# Nanobody recognition of a Bacillota carbohydrate-binding protein

The target is a carbohydrate-binding protein from a Bacillota bacterium.

Target sequence: MFKNGVLTPDMVSQGEPVTVEYDGLLSRCGADHIYLHYGFDGWHDSRTIPMSHRPVAGYMATVVADGSEEVNFCFKDSANNWDNNSGWNWNCKIK

Starting nanobody, numbered sequentially along the chain: QVQLQESGGGLVQPGGSLRLSCAASGTDFSLNAMGWYRQAPGKERELVASIFPDGIARYAESVEGRFTISRDNVKNTLYLQMNSLKPEDTAMYYCRDFYENSWGQGTQVTVSS

Every structure and outcome described here is a prediction, and none rests on measurement.

## The CDR loops at target R54 and P17

The first mutant, L31R with F52L, is predicted to bind better than the starting nanobody and becomes the current lead. Binder R31 still lies against target R54, but loses a backbone hydrogen bond and brings like charges together. The smaller L52 keeps target P17 and V64 while giving up T62 and V63. These changes hardly explain the gain, which may arise elsewhere: binder L47 now meets target E16, and binder Y99 touches target T19 and hydrogen-bonds to E21.

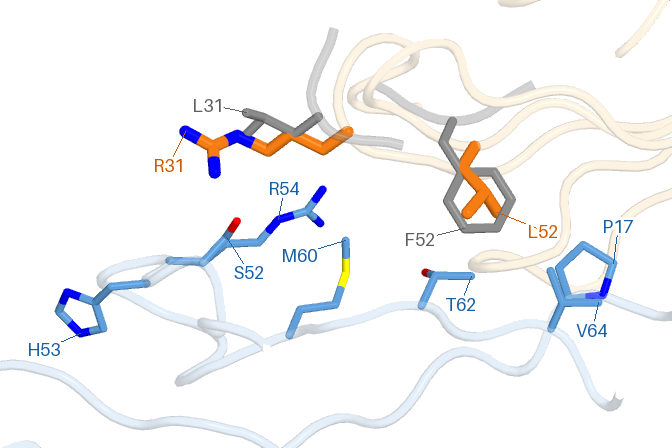
L31R and F52L near target R54, P17 and V64, with old side chains gray, new ones orange and target residues blue. These views use one predicted model apiece and draw its polar contacts as dashes; the text follows the consensus of the predictions, so the two can differ.

Combining N32Y with F98M is predicted to impair binding severely. In the current lead, binder N32 hydrogen-bonds to target R54 and binder F98 rests on target P17. The mutant cannot be placed reliably, so crowding by tyrosine and loss of a ring against proline are only possible causes.

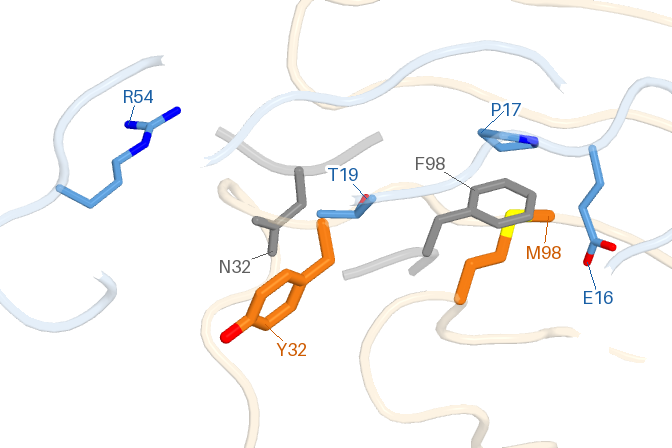
N32Y and F98M, with target R54, P17 and T19.

The D28Y, A33T mutant is a far poorer predicted binder. Binder D28 only grazes target R54, whereas binder A33 sits against target P17. Both side chains grow, but without a dependable model of the complex neither can be singled out.

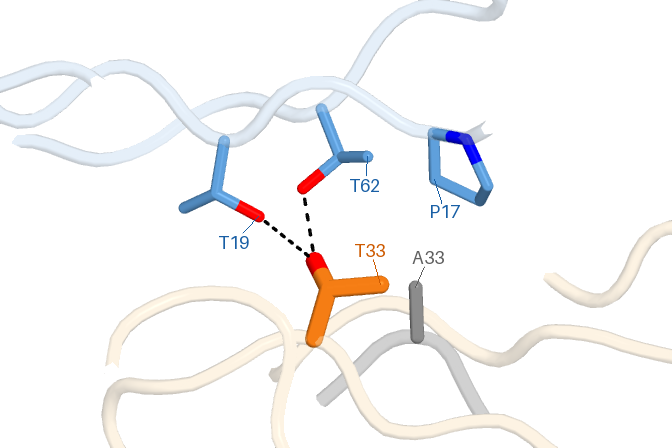
A33T beside target P17, T19 and T62.

With R31M and L52P, the nanobody underperforms the current lead in silico. Methionine removes the like-charge pairing with target R54 and regains the backbone hydrogen bond. Proline, however, loses the leucine's contacts with target P17 and V64 and merely brushes T62. The lost hydrophobic contact plausibly outweighs any relief at binder position 31.

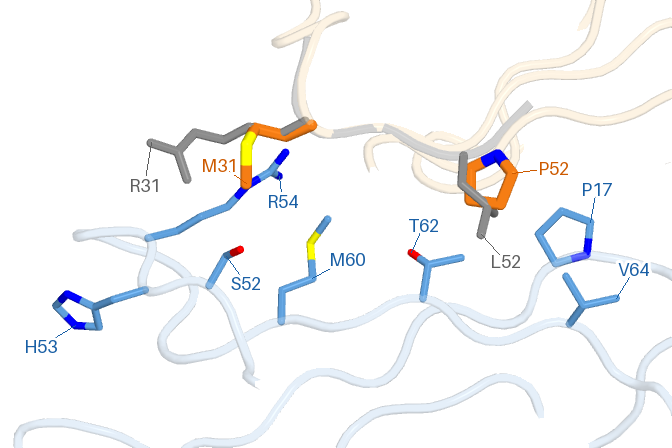
R31M and L52P among target R54, P17, T62 and V64.

## CDR3 and its neighbors around target T19, M60 and T62

R31L together with Y99L is predicted to bind much worse. Leucine at 31 restores the starting residue beside target R54. At 99 it replaces a tyrosine that lies against target T19, E21 and M60, and it cannot reproduce the hydrogen bond to E21. That loss may matter, although the mutant's placement is uncertain.

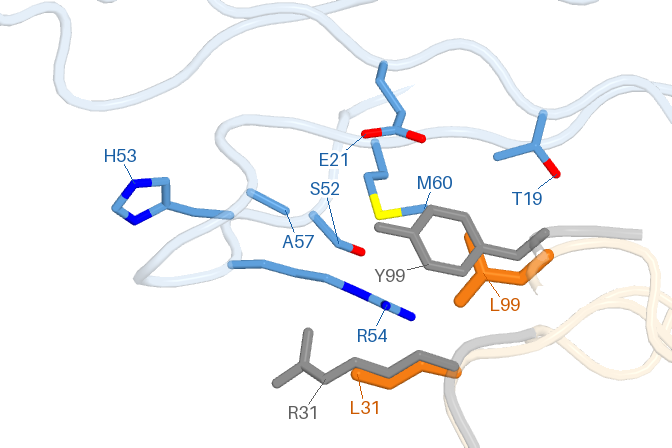
R31L and Y99L, with target R54, T19, E21 and M60.

The paired substitutions F98Y and Y99F are predicted to impair binding greatly. One adds a hydroxyl to the ring on target P17, and the other removes the hydroxyl from the residue bonded to target E21. No credible complex emerges to show which of these small changes matters more.

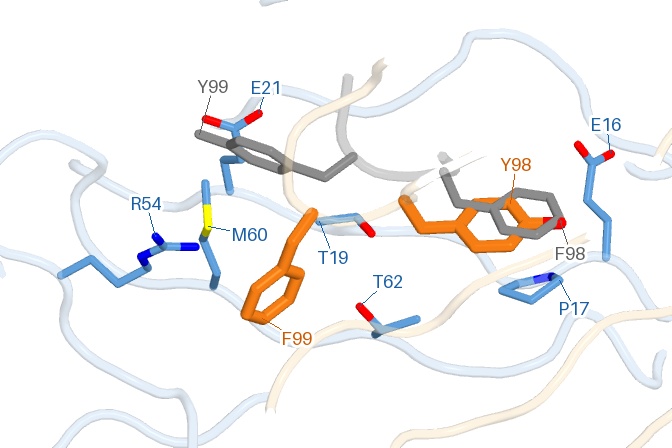
F98Y and Y99F facing target P17, T19, E21 and M60.

A mutant carrying R31L and A33V underperforms by a wide margin in silico. It removes the positive charge beside target R54 and enlarges the side chain on target P17. Its binding mode is unresolved, and the old contacts do not explain the drop.

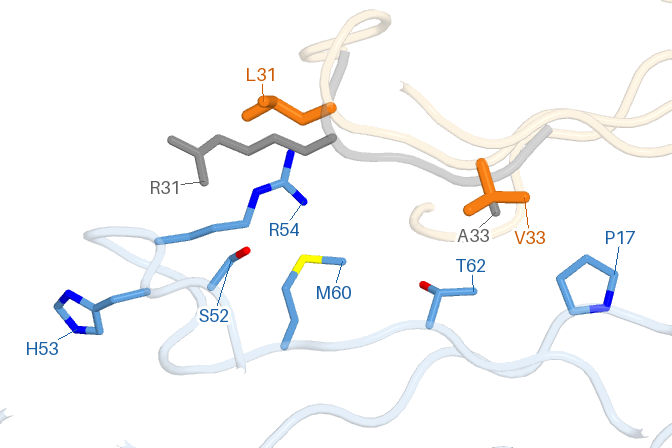
R31L and A33V near target R54, P17 and T62.

D28N with Y99F gives a much poorer predicted binder, with no trustworthy placement. Since binder D28 is marginal to the interface, suspicion falls on losing the hydrogen bond from binder Y99 to target E21. The results so far suggest that position 99 benefits from a polar group, though no mutant isolates it.

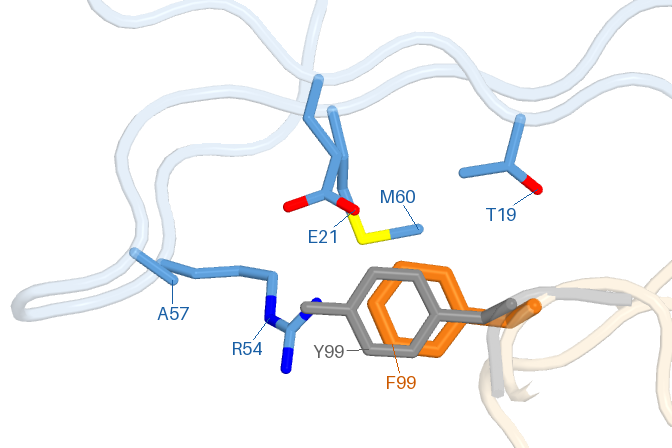
Y99F beside target T19, E21 and M60.

Introducing N32D and Y99E is predicted to improve binding, and this mutant becomes the current lead. At binder position 32, the hydrogen bond to target R54 becomes a salt bridge. Binder E99 gives up target E21 but keeps T19 and M60, forms its own salt bridge with R54 and hydrogen-bonds to T62. Meanwhile, binder L52 loses touch with target P17. Two carboxylates around the target arginine probably account for the gain, though their shares cannot be separated.

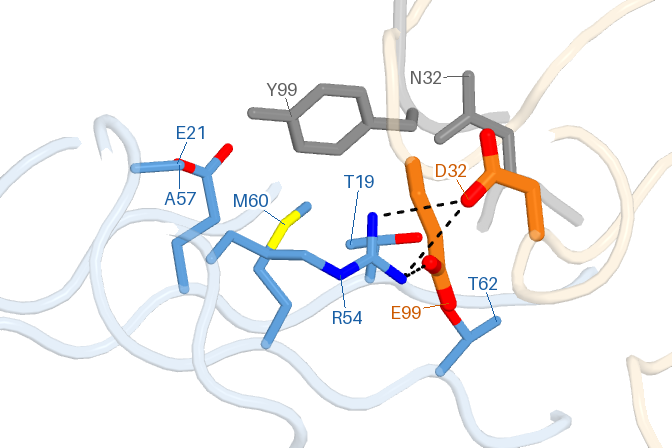
N32D and Y99E around target R54, T19, M60 and T62.

The A33V, L52F mutant outperforms the current lead in silico and takes its place. Binder A33 touches only target T62 at this stage, and valine reaches both T62 and P17. Phenylalanine, the starting residue at binder position 52, adds target T62 to the leucine's contact with V64. Binder E99 also settles against target R54. The larger hydrophobic groups appear to cover this strand surface more fully. Because A33V fares badly alongside R31L in the earlier background, its value may depend on the surrounding residues.

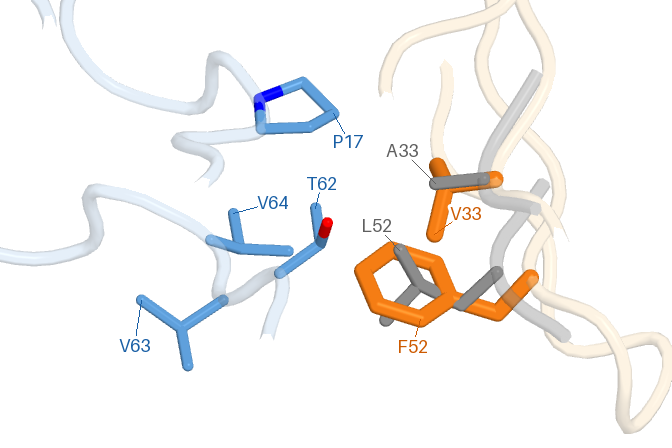
A33V and L52F over target P17, T62 and V64.

## The salt bridges of binder R58 and E100

R58M plus E100P is predicted to bind far worse. In the current lead, binder R58 forms a salt bridge with target D66, and binder E100 forms one with target R54. Neither replacement is charged, and proline also restricts the CDR3 backbone. Either effect could contribute, but the complex is too uncertain to tell.

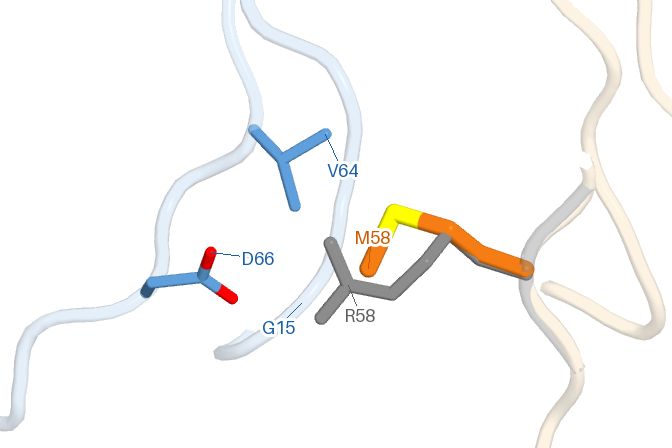
R58M near target V64 and D66, with the mutant superimposed on the earlier design's pose.

The F98L, E100L mutant also underperforms heavily in silico, with no well-defined binding mode. Binder F98 lies on target P17 and makes a backbone hydrogen bond to T19. Leucine could keep that bond in principle, but lacks the flat ring, and at position 100 it cannot pair with the charge of target R54.

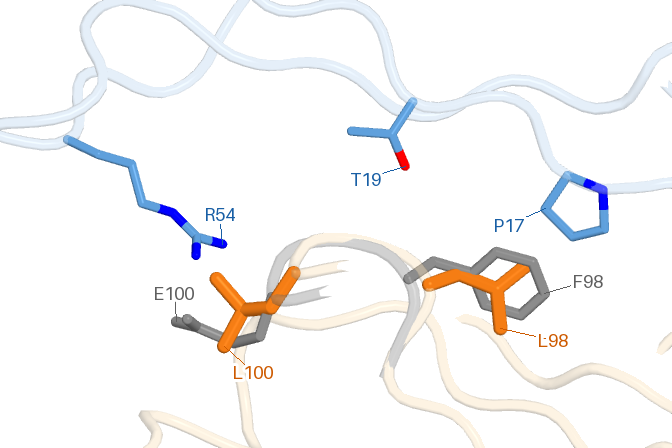
F98L and E100L near target P17, T19 and R54, overlaid on the earlier design's pose.

Together, R58K and E100H are predicted to impair binding sharply. The salt bridges to target D66 and R54 disappear, neither new residue holds a lasting contact, and binder E99 no longer rests against target R54. Lysine retains the positive charge, so the bridge to target D66 may need arginine's reach and geometry, unless the largely neutral histidine unsettles the whole interface.

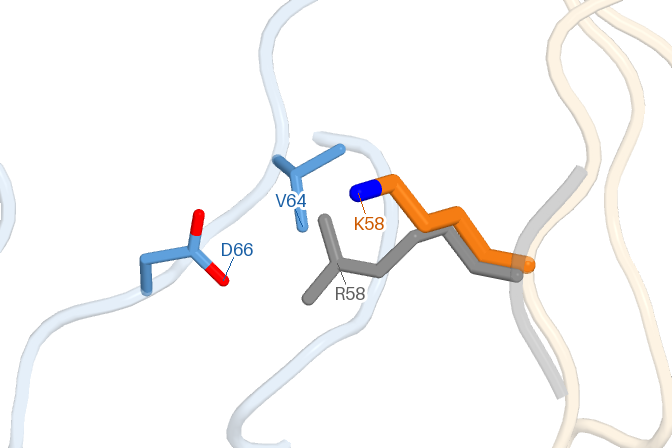
R58K beside target V64 and D66.

## Binder E99 and the surface around target T62

Pairing F52W with E99I yields a far poorer predicted binder that cannot be positioned with confidence. Tryptophan may be too large for the phenylalanine's place on target T62 and V64. Isoleucine lacks the carboxylate that lets binder E99 hydrogen-bond to target T62 and complement R54.

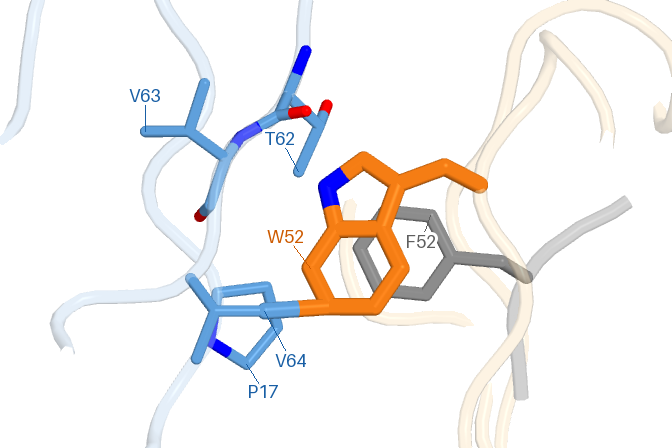
F52W over target P17, T62 and V64.

The mutant with D32I and E99I is predicted to bind much worse. Binder I32 loses the salt bridge to target R54 and finds no stable partner. Binder I99 keeps target M60 but loses R54 and the hydrogen bond to T62. A new contact between binder R58 and target V64 does not compensate, which suggests that hydrophobic bulk cannot stand in for the acids here.

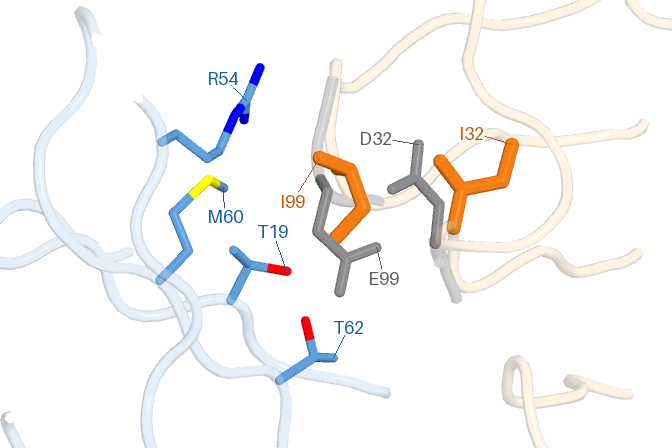
D32I and E99I, with target R54, M60 and T62.

F52Y combined with E99W greatly underperforms in silico. The first substitution adds a hydroxyl near target T62 and V64, and the second puts a bulky neutral ring in place of the acid beside target R54 and M60. The new contacts are unknown, but the result fits a preference for glutamate at 99.

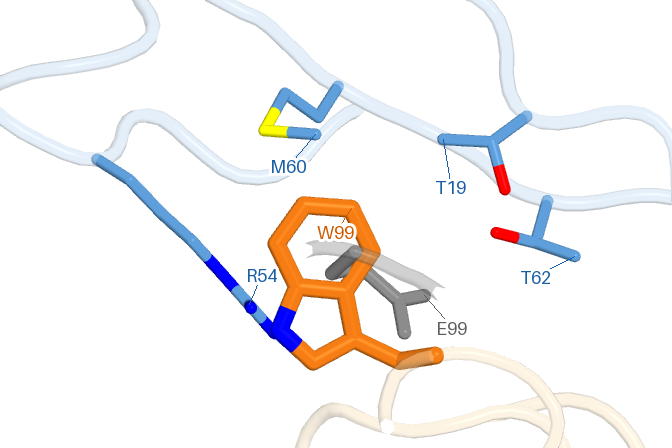
E99W among target T19, R54, M60 and T62.

## The contacts with target D66, E16 and P17

R58E and F98N together are predicted to impair binding severely. Glutamate would face the like charge of target D66, and asparagine would offer target P17 a small polar amide instead of an aromatic ring. Both explanations are inferences from the old contacts, since the mutant has no reliable bound model.

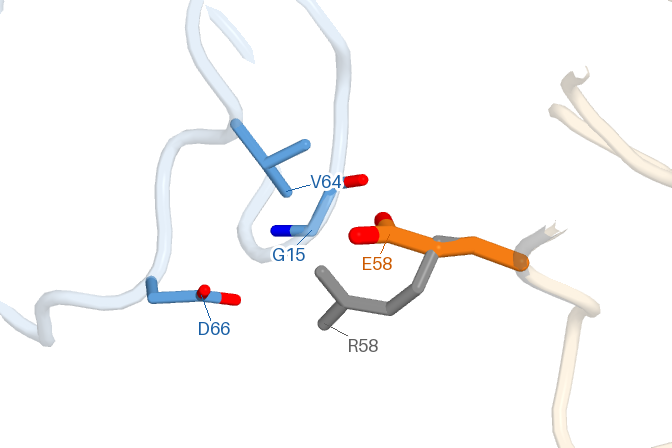
R58E near target V64 and D66, with the mutant placed in the earlier design's pose.

The S50V, R96F mutant is a much poorer predicted binder, and its orientation is likewise unsettled. Valine may crowd the spot where binder S50 meets target P17, while phenylalanine cannot maintain the salt bridge from binder R96 to target E16.

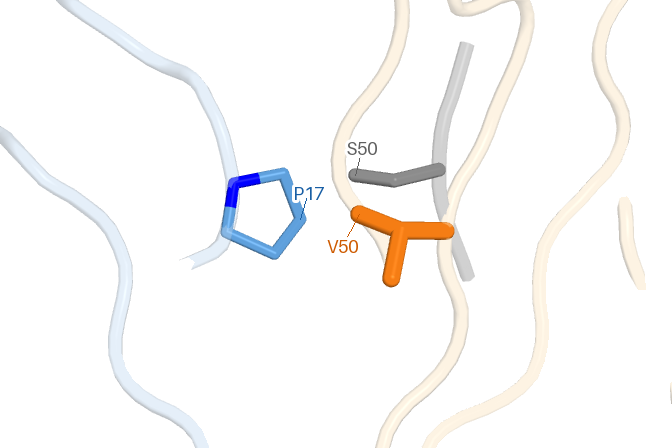
S50V beside target P17.

## The interface as a whole

The best design overall is the lead established by A33V and L52F. It differs from the start by L31R, N32D, A33V and Y99E, with position 52 back at phenylalanine. It is predicted to bind far better than the starting nanobody, and its modelled interface carries moderate confidence.

Final sequence: QVQLQESGGGLVQPGGSLRLSCAASGTDFSRDVMGWYRQAPGKERELVASIFPDGIARYAESVEGRFTISRDNVKNTLYLQMNSLKPEDTAMYYCRDFEENSWGQGTQVTVSS

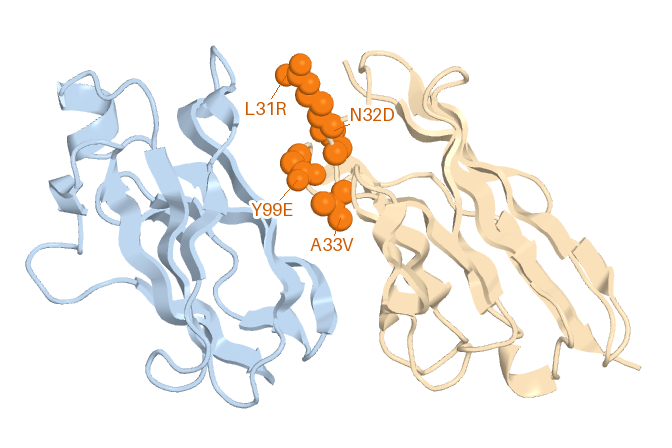
The final complex, with the target pale blue, the binder pale orange and side chains that differ from the start as orange spheres.

The predictions favor a binder that surrounds target R54 with acids. Binder D32 and E100 supply salt bridges, while binder E99 lies against target R54 and M60 and hydrogen-bonds to T62. On the patch formed by target P17, T62 and V64, they favor the hydrophobic binder residues V33, F52 and F98, with a small S50 alongside and the F98 backbone bonded to target T19. The target's acids are best met by arginines, binder R58 at target D66 and binder R96 at target E16, where framework residues Y37 and L47 also make contact. Binder R31 is carried along without a clear role in the final interface.

The predictions disfavor neutralizing the acids around target R54, replacing either bridging arginine, exchanging binder F98, or placing proline or a ring larger than phenylalanine's at binder position 52. Because every mutant carries two substitutions, these preferences are firmer as a pattern than for any single position.